# Mutating a helical minibinder against the toxin CcdB

The target is the toxin CcdB from Sphingomonadales, and the site on it poses a problem of mixed chemistry. Aliphatic side chains and a tryptophan lie close to acidic and basic residues. A binder has to cover the greasy surface without stranding the polar groups nearby, which give up water reluctantly unless they find another partner.

Target sequence: MAQFDVFRLDADTMVVDVQSDFHEGLRSRLTVPVQEVDVAGHRAKTRLNPIVVMNGQNFVVMTEWAASVPDGLLRQPVGSLADHRDVIIGAFDMLLTGF

Starting binder: PSKEETKEQFIAIFYVNKRIIIDLYIKFNPIGSEDAFSFEELIDSIRQNKKFIMTLIRLVDEQ

Folding the sequences together gives this model.
């Protein structure tokens, strides 16, 4: 698996793996849920909860919902958000520093 | 870590995330937004985060 791979955990739940590949070999991955824009239900700060595109669909990155999960839950990825790396990292910068 | 320890960690994560969500909504309110966050939207955000954590707990149980 690679950083920014997206996994579907069930019918309603998708997460992006945001853990650096430098930390490969750990038994867990830091993940963040992504939700379809209409499901998010509000217009959060764009930088903290950015809108990203995967497979022609728009998702909101729920940065403050981050959770470390066992890597055994992360099987076949359904896509990748590597093209949005800078925006996702910027969301964590906003969460951690306010800048 | 055992299954039980992992589930306890997810429960702890839920409470941390809930506090962050509440603090963000109360303290910052969307800047310049014509659609200010409502109390209903705050409650829905907490509920959706809880649903995410409960999904993680269930999936660990099913391993």
């Amino acid at each position: 698996m690679a950083q920014f791979d997206v996994f579907r955990l069930d019918a309603d739940t998708m997460v992006v793996d945001v853990q650096s590949d430098f930390h490969e070999g750990l038994r867990s991955r830091l993940t963040v849920p992504v939700q379809e824009v209409d499901v998010a239900g509000h217009r959060a700060k764009t930088r903290l909860n950015p809108i990203v595109v995967m497979n022609g669909q728009n998702f909101v990155v729920m940065t403050e919902w981050a959770a470390s999960v066992p890597d055994g839950l992360l099987r076949q990825p359904v896509g990748s958000l590597a093209d949005h790396r800078d925006v996702i990292i910027g969301a964590f910068d906003m969460l951690l520093t306010g800048f | 870590p055992s299954k039980e320890e992992t589930k306890e960690q997810f429960i702890a994560i839920f409470y941390v995330n809930k506090r962050i969500i509440i603090d963000l909504y109360i303290k910052f309110n969307p800047i310049g937004s014509e659609d200010a966050f409502s109390f209903e939207e705050l409650i829905d955000s907490i509920r959706q985060n809880k649903k995410f954590i409960m999904t993680l707990i269930r999936l660990v149980d099913e391993q």

Every structure and outcome here reflects a prediction model's view of the interface, and nothing is measured in a lab.

The binder has 63 residues and uses two helices joined by a loop. From its first helix, Thr6, Phe10 and Ile13 meet target Pro70, Val69 and Ala67. From its second, Phe52, Leu56 and Leu59 cover a largely nonpolar patch running from target Val15 to Leu73. Both helices touch target Trp65. Each mutant is made from the running best, initially this design, and compared with it.

## 1. Phe10 and Leu59

Phenylalanine 10 goes to asparagine and leucine 59 to methionine. By the model's reckoning, this mutant is a far weaker binder than the running best. Binder Phe10 normally rests on target Val69, and binder Leu59 on target Leu9 and Leu73, but the mutant has no reliable placement. Trading a ring for a small amide beside a valine looks the harsher change, though the two are not separated.

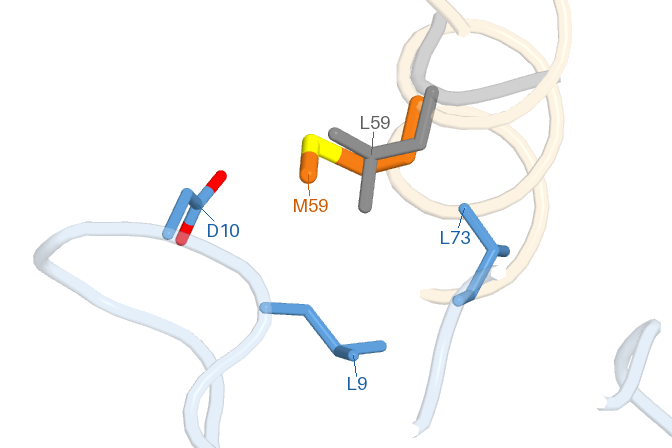
Leucine 59 to methionine near target Leu9, Asp10 and Leu73, with the old side chain gray, the new one orange and target residues blue. These views use one predicted model apiece and draw its polar contacts as dashes; only those that persist from model to model count as bonds in the text.

## 2. Leu24 and Phe52

With leucine 24 to alanine and phenylalanine 52 to leucine, the binder's predicted hold on the target is much weaker. Binder Leu24 lies against target Leu48 and Glu64, while binder Phe52 spans target Thr13, Val15, Pro33 and Ala67. Both mutations remove nonpolar bulk, which may be why the model no longer settles on a complex.

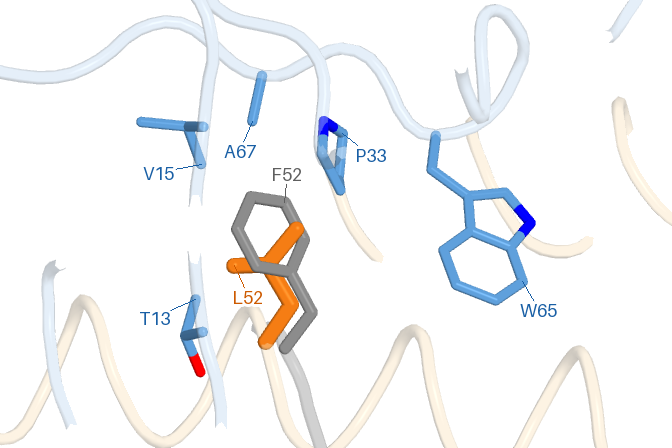
Phenylalanine 52 to leucine among target Thr13, Val15, Pro33, Trp65 and Ala67.

## 3. Ile21 and Leu56

In this binder, isoleucine 21 to asparagine with leucine 56 to tyrosine leaves predicted binding about the same. Binder Asn21 only grazes target Trp65, where isoleucine sat firmly. Binder Tyr56 keeps target Val69 and adds Leu9, Val15 and Ala67, but binder Phe52 loses those last two, so the new ring partly takes over a neighbor's surface. Gains and losses seem to cancel, and the starting design stays.

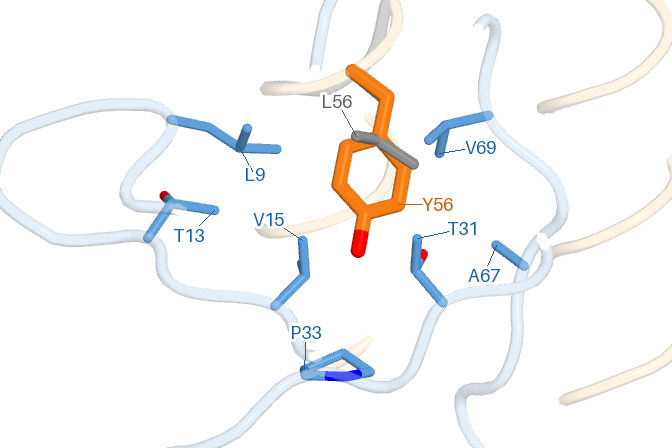
Leucine 56 to tyrosine, with target residues including Leu9, Val15, Ala67 and Val69.

## 4. Leu24 and Leu56

Leucine 24 to asparagine with leucine 56 to arginine is a probable impairment, and a large one. The binder's two leucines cover target Leu48 and Val69, respectively, and the mutant yields no trustworthy complex. An amide and a charged group would both be costly to bury against hydrocarbon.

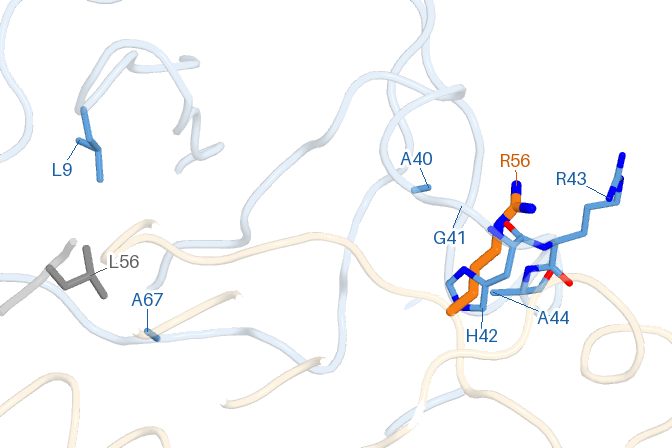
Leucine 56 to arginine, laid onto the earlier design's pose, with target residues including Leu9, His42, Arg43 and Ala67.

## 5. Phe28 and Ser45

Changing phenylalanine 28 to aspartate and serine 45 to leucine gives, by the model's reckoning, a far weaker binder. In the running best, binder Phe28 leans on target Lys45 and binder Ser45 just brushes target Trp65. The mutant's position is too uncertain to read contacts from, so the lost ring, the added bulk or both could be responsible.

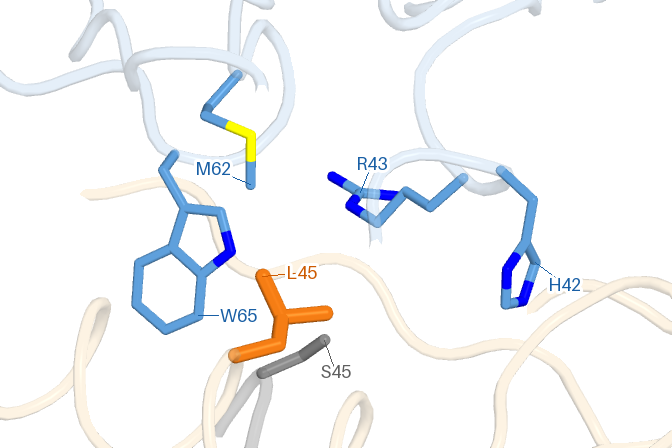
Serine 45 to leucine beside target His42, Arg43, Met62 and Trp65.

## 6. Phe28 and Ser45

With phenylalanine 28 to tryptophan and serine 45 to aspartate, the binder's computed hold is stronger. Binder Asp45 hydrogen-bonds to target His42 and forms a salt bridge with target Arg43, whereas serine made only a glancing contact. Binder Trp28 leaves target Lys45 and lightly touches Met94. A carboxylate facing an arginine is the more visible explanation, but the mutations arrive together. This mutant becomes the running best.

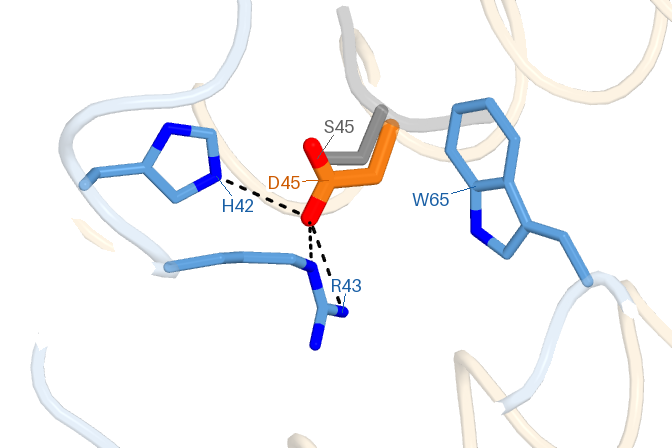
Serine 45 to aspartate beside target His42, Arg43 and Trp65.

## 7. Ile20 and Asp45

Isoleucine 20 to tyrosine with aspartate 45 to glutamine reduces predicted binding. Binder Tyr20 meets target Glu64 as isoleucine did. Binder Gln45, longer and neutral, loses the bonds to target His42 and Arg43, and the first helix gives up contacts with target Ala67, Trp65 and Leu48. New hydrogen bonds from binder Glu41 and Thr55 apparently do not compensate.

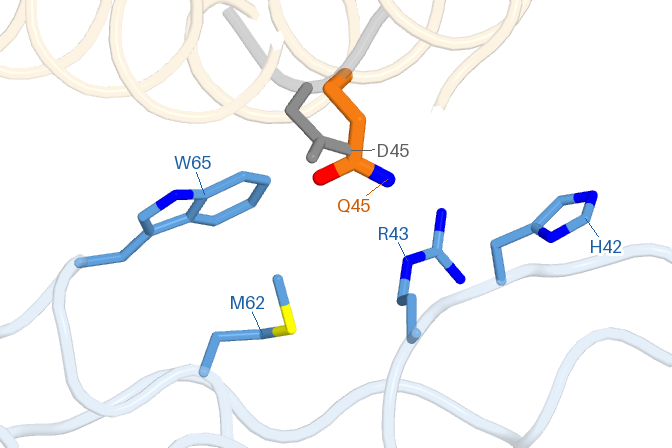
Aspartate 45 to glutamine near target His42, Arg43, Met62 and Trp65.

## 8. Phe10, Asp45 and Gln63

Phenylalanine 10 to leucine, aspartate 45 to alanine and glutamine 63 to asparagine together are a probable impairment. Binder Leu10 loses target Val69 and only skims Ser68. Binder Ala45 has no side-chain group to bond with target His42 or Arg43, while binder Asn63 keeps target Leu73. The lost contacts point toward the first two mutations.

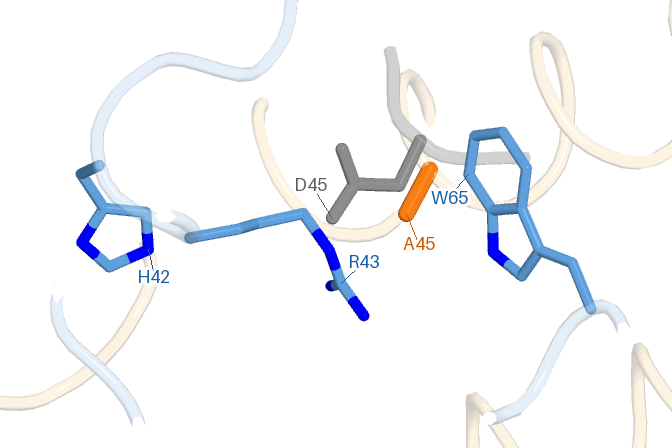
Aspartate 45 to alanine near target His42, Arg43 and Trp65.

## 9. Asp45 and Leu56

The model rates the mutant with aspartate 45 to proline and leucine 56 to isoleucine a far weaker binder. It finds no dependable way to dock it. Proline removes the charge facing target Arg43 and lacks the backbone NH that a helix needs. Isoleucine, branched close to the backbone, may also fit differently against target Val69.

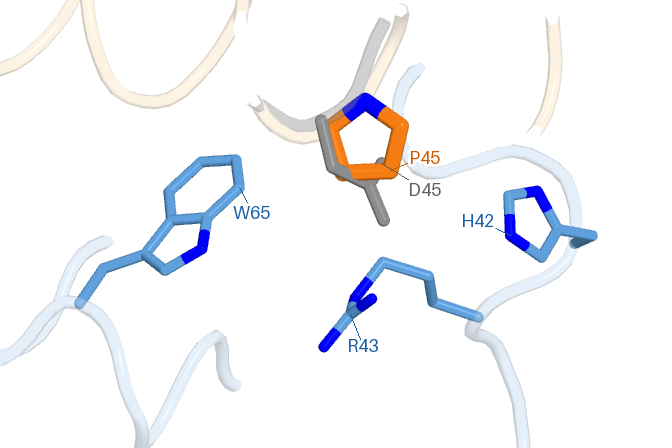
Aspartate 45 to proline near target His42, Arg43 and Trp65.

## 10. Phe10 and Leu56

With phenylalanine 10 to tyrosine and leucine 56 to phenylalanine, the binder's modelled hold is much weaker. Both original side chains touch target Val69, and enlarging both leaves no credible complex. Tyrosine is tolerated at binder position 56 in mutant 3, so a ring there is not enough to explain this. The added hydroxyl at position 10, or the combination, may be the trouble.

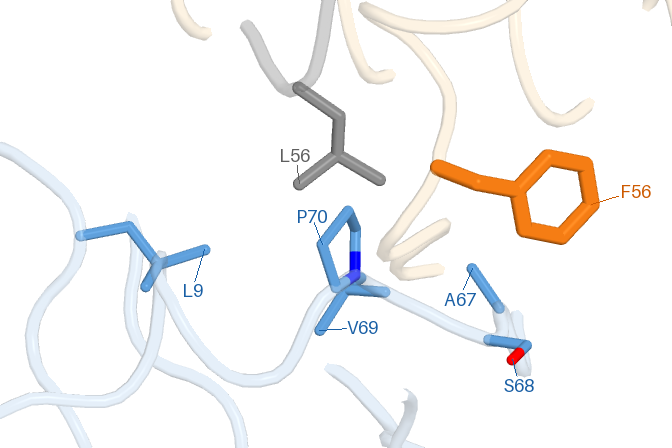
Leucine 56 to phenylalanine, laid onto the earlier design's pose, near target Leu9, Ala67, Ser68, Val69 and Pro70.

## 11. Leu24, Glu41 and Lys51

Leucine 24 to glutamate, glutamate 41 to alanine and lysine 51 to glutamate sharply reduce predicted binding. Binder Leu24 sits by target Leu48 and Glu64, binder Glu41 by target His42, and binder Lys51 loosely by target Asp12. The mutant cannot be placed with confidence. Each new glutamate would face a target acid, so repulsion is a reasonable suspect.

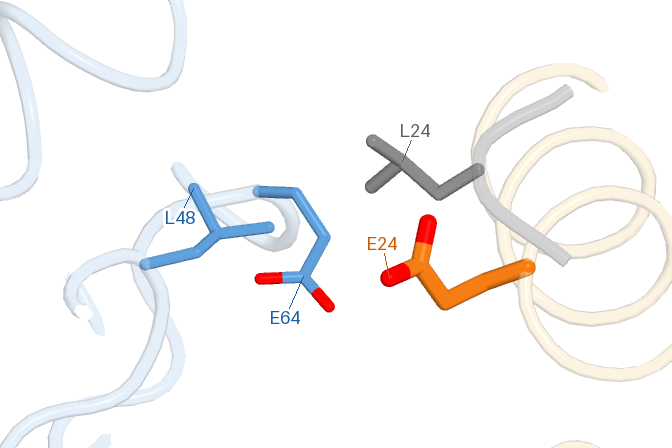
Leucine 24 to glutamate beside target Leu48 and Glu64.

## 12. Phe37 and Gln48

Phenylalanine 37 to methionine with glutamine 48 to glycine is a probable improvement. Binder Met37 makes faint contact with target His42, where phenylalanine had no steady partner by this stage. Binder Gly48 gives up a hydrogen bond to target Gln35 and most of its contact with Trp65, and binder Asp45 now lies near the like charge of target Glu64. These contacts do not explain the gain. Both mutations are carried forward.

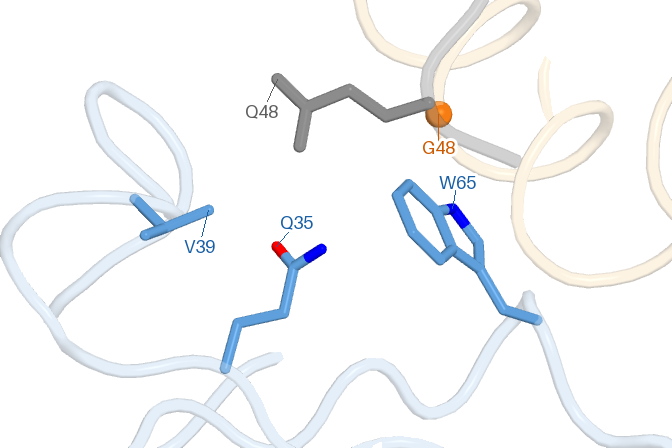
Glutamine 48 to glycine near target Gln35, Val39 and Trp65.

## 13. Ile21 and Lys27

By the model's reckoning, isoleucine 21 to valine with lysine 27 to arginine makes a stronger binder. Binder Arg27 hydrogen-bonds to the backbone of target Thr97, whereas lysine had no steady contact, and the smaller binder Val21 eases away from target Glu64. Binder Asn17 moves its hydrogen bond from the backbone of target Trp65 to that of Glu64. Binder Ile20 reaches target Leu95, and binder Asp35 bonds to the backbone of target Arg47. The pattern suggests a small reseating of the binder, and this mutant is the new running best.

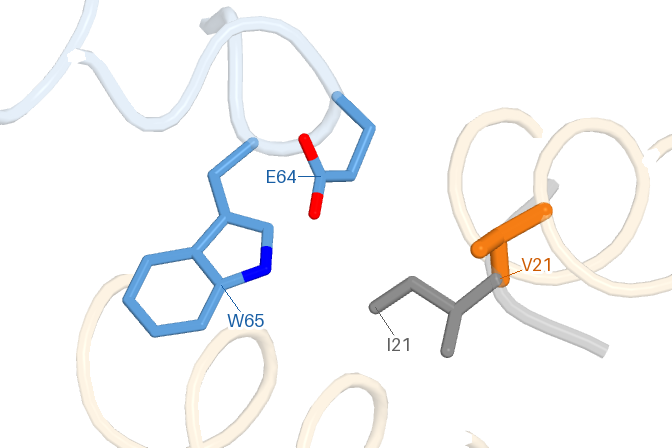
Isoleucine 21 to valine beside target Glu64 and Trp65.

## 14. Asp23 and Met54

With aspartate 23 to glutamate and methionine 54 to glutamine, the binder's predicted hold is much weaker. Neither original residue steadily touches the target, yet the mutant has no convincing bound position. The interface contacts offer no explanation.

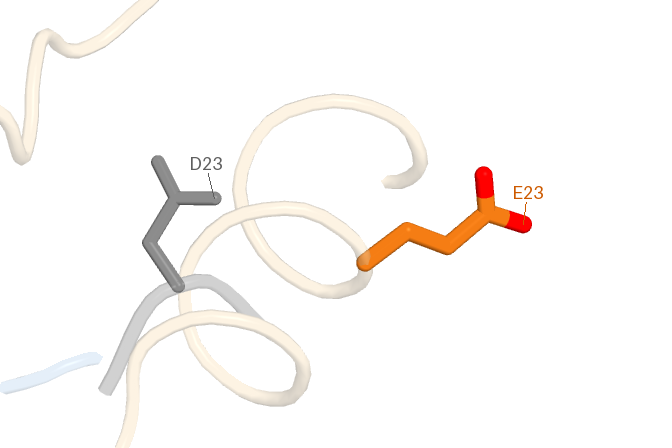
Aspartate 23 to glutamate, laid onto the earlier design's pose, with no target residue close enough to be drawn.

## 15. Val21 and Arg47

In this binder, valine 21 to isoleucine with arginine 47 to glutamate reduces computed binding. Binder position 47 has no steady target contact either way. Binder Ile21 presses on target Glu64 again, and the contacts that binder Asn17, Ile20 and Asp35 gained in mutant 13 disappear, although binder Asp45 gains a salt bridge to target Arg43. The reversal suggests that the smaller valine permits the reseating, but the charge swap could also contribute.

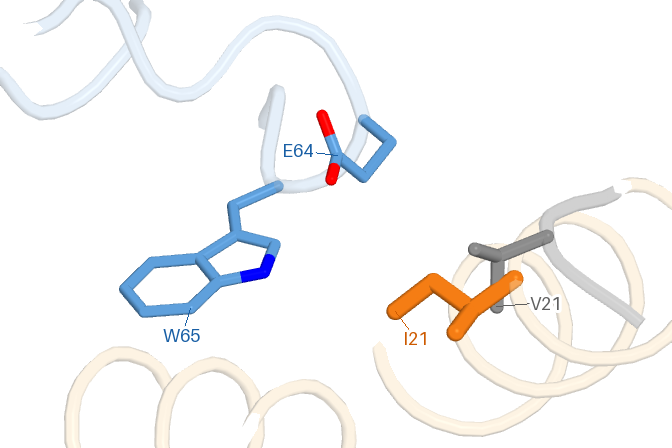
Valine 21 to isoleucine beside target Glu64 and Trp65.

## 16. Trp28 and Glu41

Tryptophan 28 to tyrosine with glutamate 41 to valine is probably a severe impairment. Binder Trp28 by now lies against target Met94 and Gly98 and hydrogen-bonds to the Gly98 backbone. Binder Glu41 touches target His42 and pairs with target Lys45. No firm complex emerges, perhaps because tyrosine cannot match the indole's geometry and valine cannot form a salt bridge.

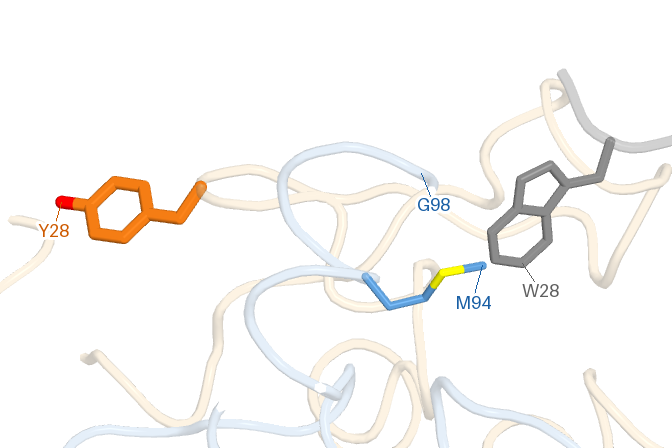
Tryptophan 28 to tyrosine, laid onto the earlier design's pose, near target Met94 and Gly98.

## 17. Asp35 and Gln63

The mutant with aspartate 35 to glutamine and glutamine 63 to tyrosine is predicted to be a far weaker binder. Binder Asp35 holds target Arg47 by both a salt bridge and a backbone hydrogen bond, and binder Gln63 rests on target Leu73. The mutant's placement is unresolved. Losing the loop's charge is a plausible cause, though a bulky ring at the chain's end cannot be excluded.

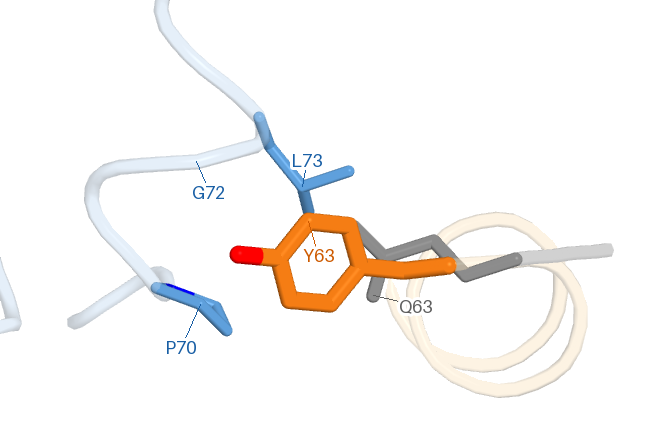
Glutamine 63 to tyrosine near target Pro70, Gly72 and Leu73.

## 18. Thr6, Asp45 and Asn49

With threonine 6 to isoleucine, aspartate 45 to threonine and asparagine 49 to leucine, the binder's predicted hold is essentially unchanged. Binder Ile6 and Leu49 keep target Pro70 and Trp65, respectively. Binder Thr45 retains the hydrogen bonds that aspartate now makes to target Trp65, and replaces a like-charge encounter with target Glu64 by another hydrogen bond. Binder Glu41 and Asp44 lose salt bridges, perhaps offsetting this. The running best stands.

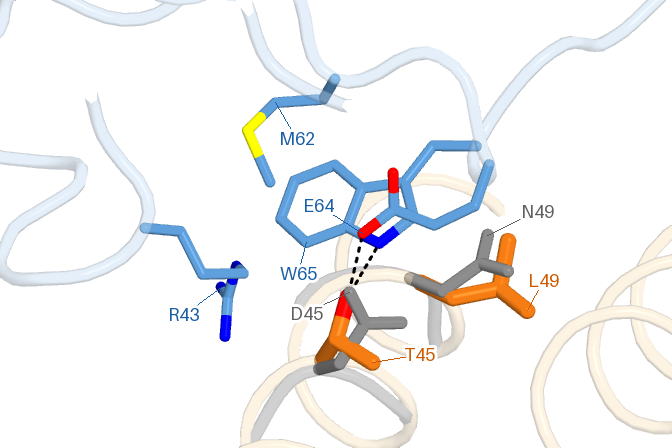
Aspartate 45 to threonine and asparagine 49 to leucine near target Arg43, Met62, Glu64 and Trp65.

## 19. Tyr15, Ile26 and Asp35

Tyrosine 15 to glutamate, isoleucine 26 to lysine and aspartate 35 to glutamate boost predicted binding. Binder Glu35 gives up the salt bridge to target Arg47 but hydrogen-bonds to the backbones of both Arg47 and Leu48, lying along target Thr46, Arg47 and Met94. Binder Trp28 adds target Leu48, while binder Glu41 and Asp44 lose salt bridges. Glutamate's extra reach may help, though binder positions 15 and 26, which have no steady target contact, could act indirectly. All three mutations are kept.

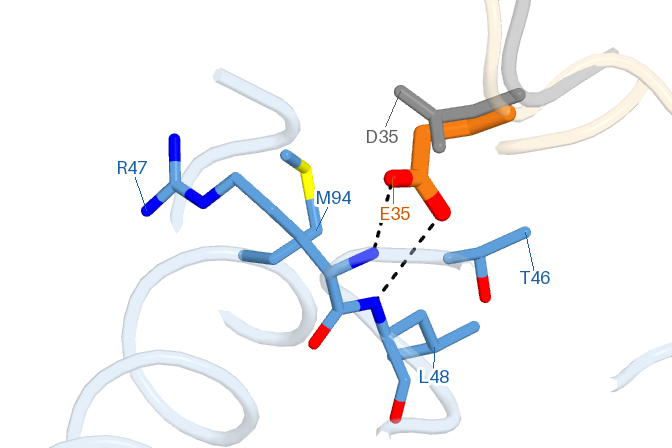
Aspartate 35 to glutamate beside target Thr46, Arg47, Leu48 and Met94.

## The resulting design

Mutant 19 is the overall best and combines the mutations of mutants 6, 12, 13 and 19. Its predicted binding is far better than the starting design's, and the model is confident of its interface.

Final binder: PSKEETKEQFIAIFEVNKRIVIDLYKRWNPIGSEEAMSFEELIDDIRGNKKFIMTLIRLVDEQ

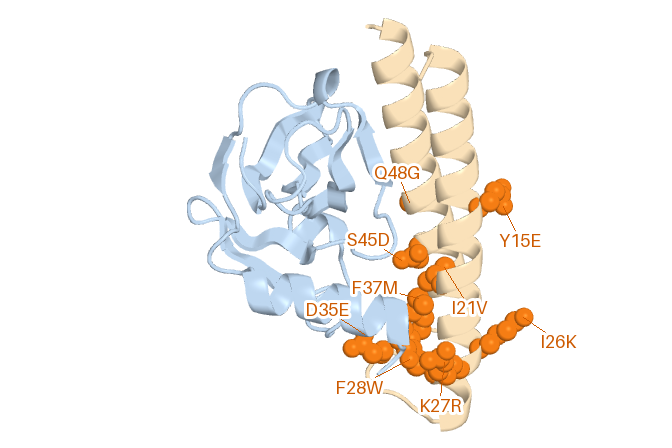
The whole final complex, with the target pale blue, the binder pale orange and side chains that differ from the start as orange spheres.

## What this target wants

Every mutant carries several mutations, so preferences at single positions are inferences. The predictions favor keeping a nonpolar core: binder Phe10 and Leu56 on target Val69, Phe52 across target Thr13, Val15, Pro33 and Trp65, and Leu59 on target Leu9 and Leu73. Binder Arg58 borders this patch with a salt bridge to target Asp10.

Around the core, they favor side chains that reach the target's backbone: binder Asn17 to target Glu64 and Ala66, Arg27 to Thr97, Trp28 to Gly98, and Glu35 to Arg47 and Leu48. Binder position 45, beside target Arg43 and Trp65, appears to suit a short hydrogen-bonding residue such as aspartate or threonine, and position 21 a compact valine.

The predictions argue against arginine at binder position 56, proline at 45, and replacing Phe10 or Leu24, although Leu24 makes no steady contact in the final complex. Even mild changes away from the interface can bring a large predicted loss, so a residue without target contacts is not necessarily free to vary.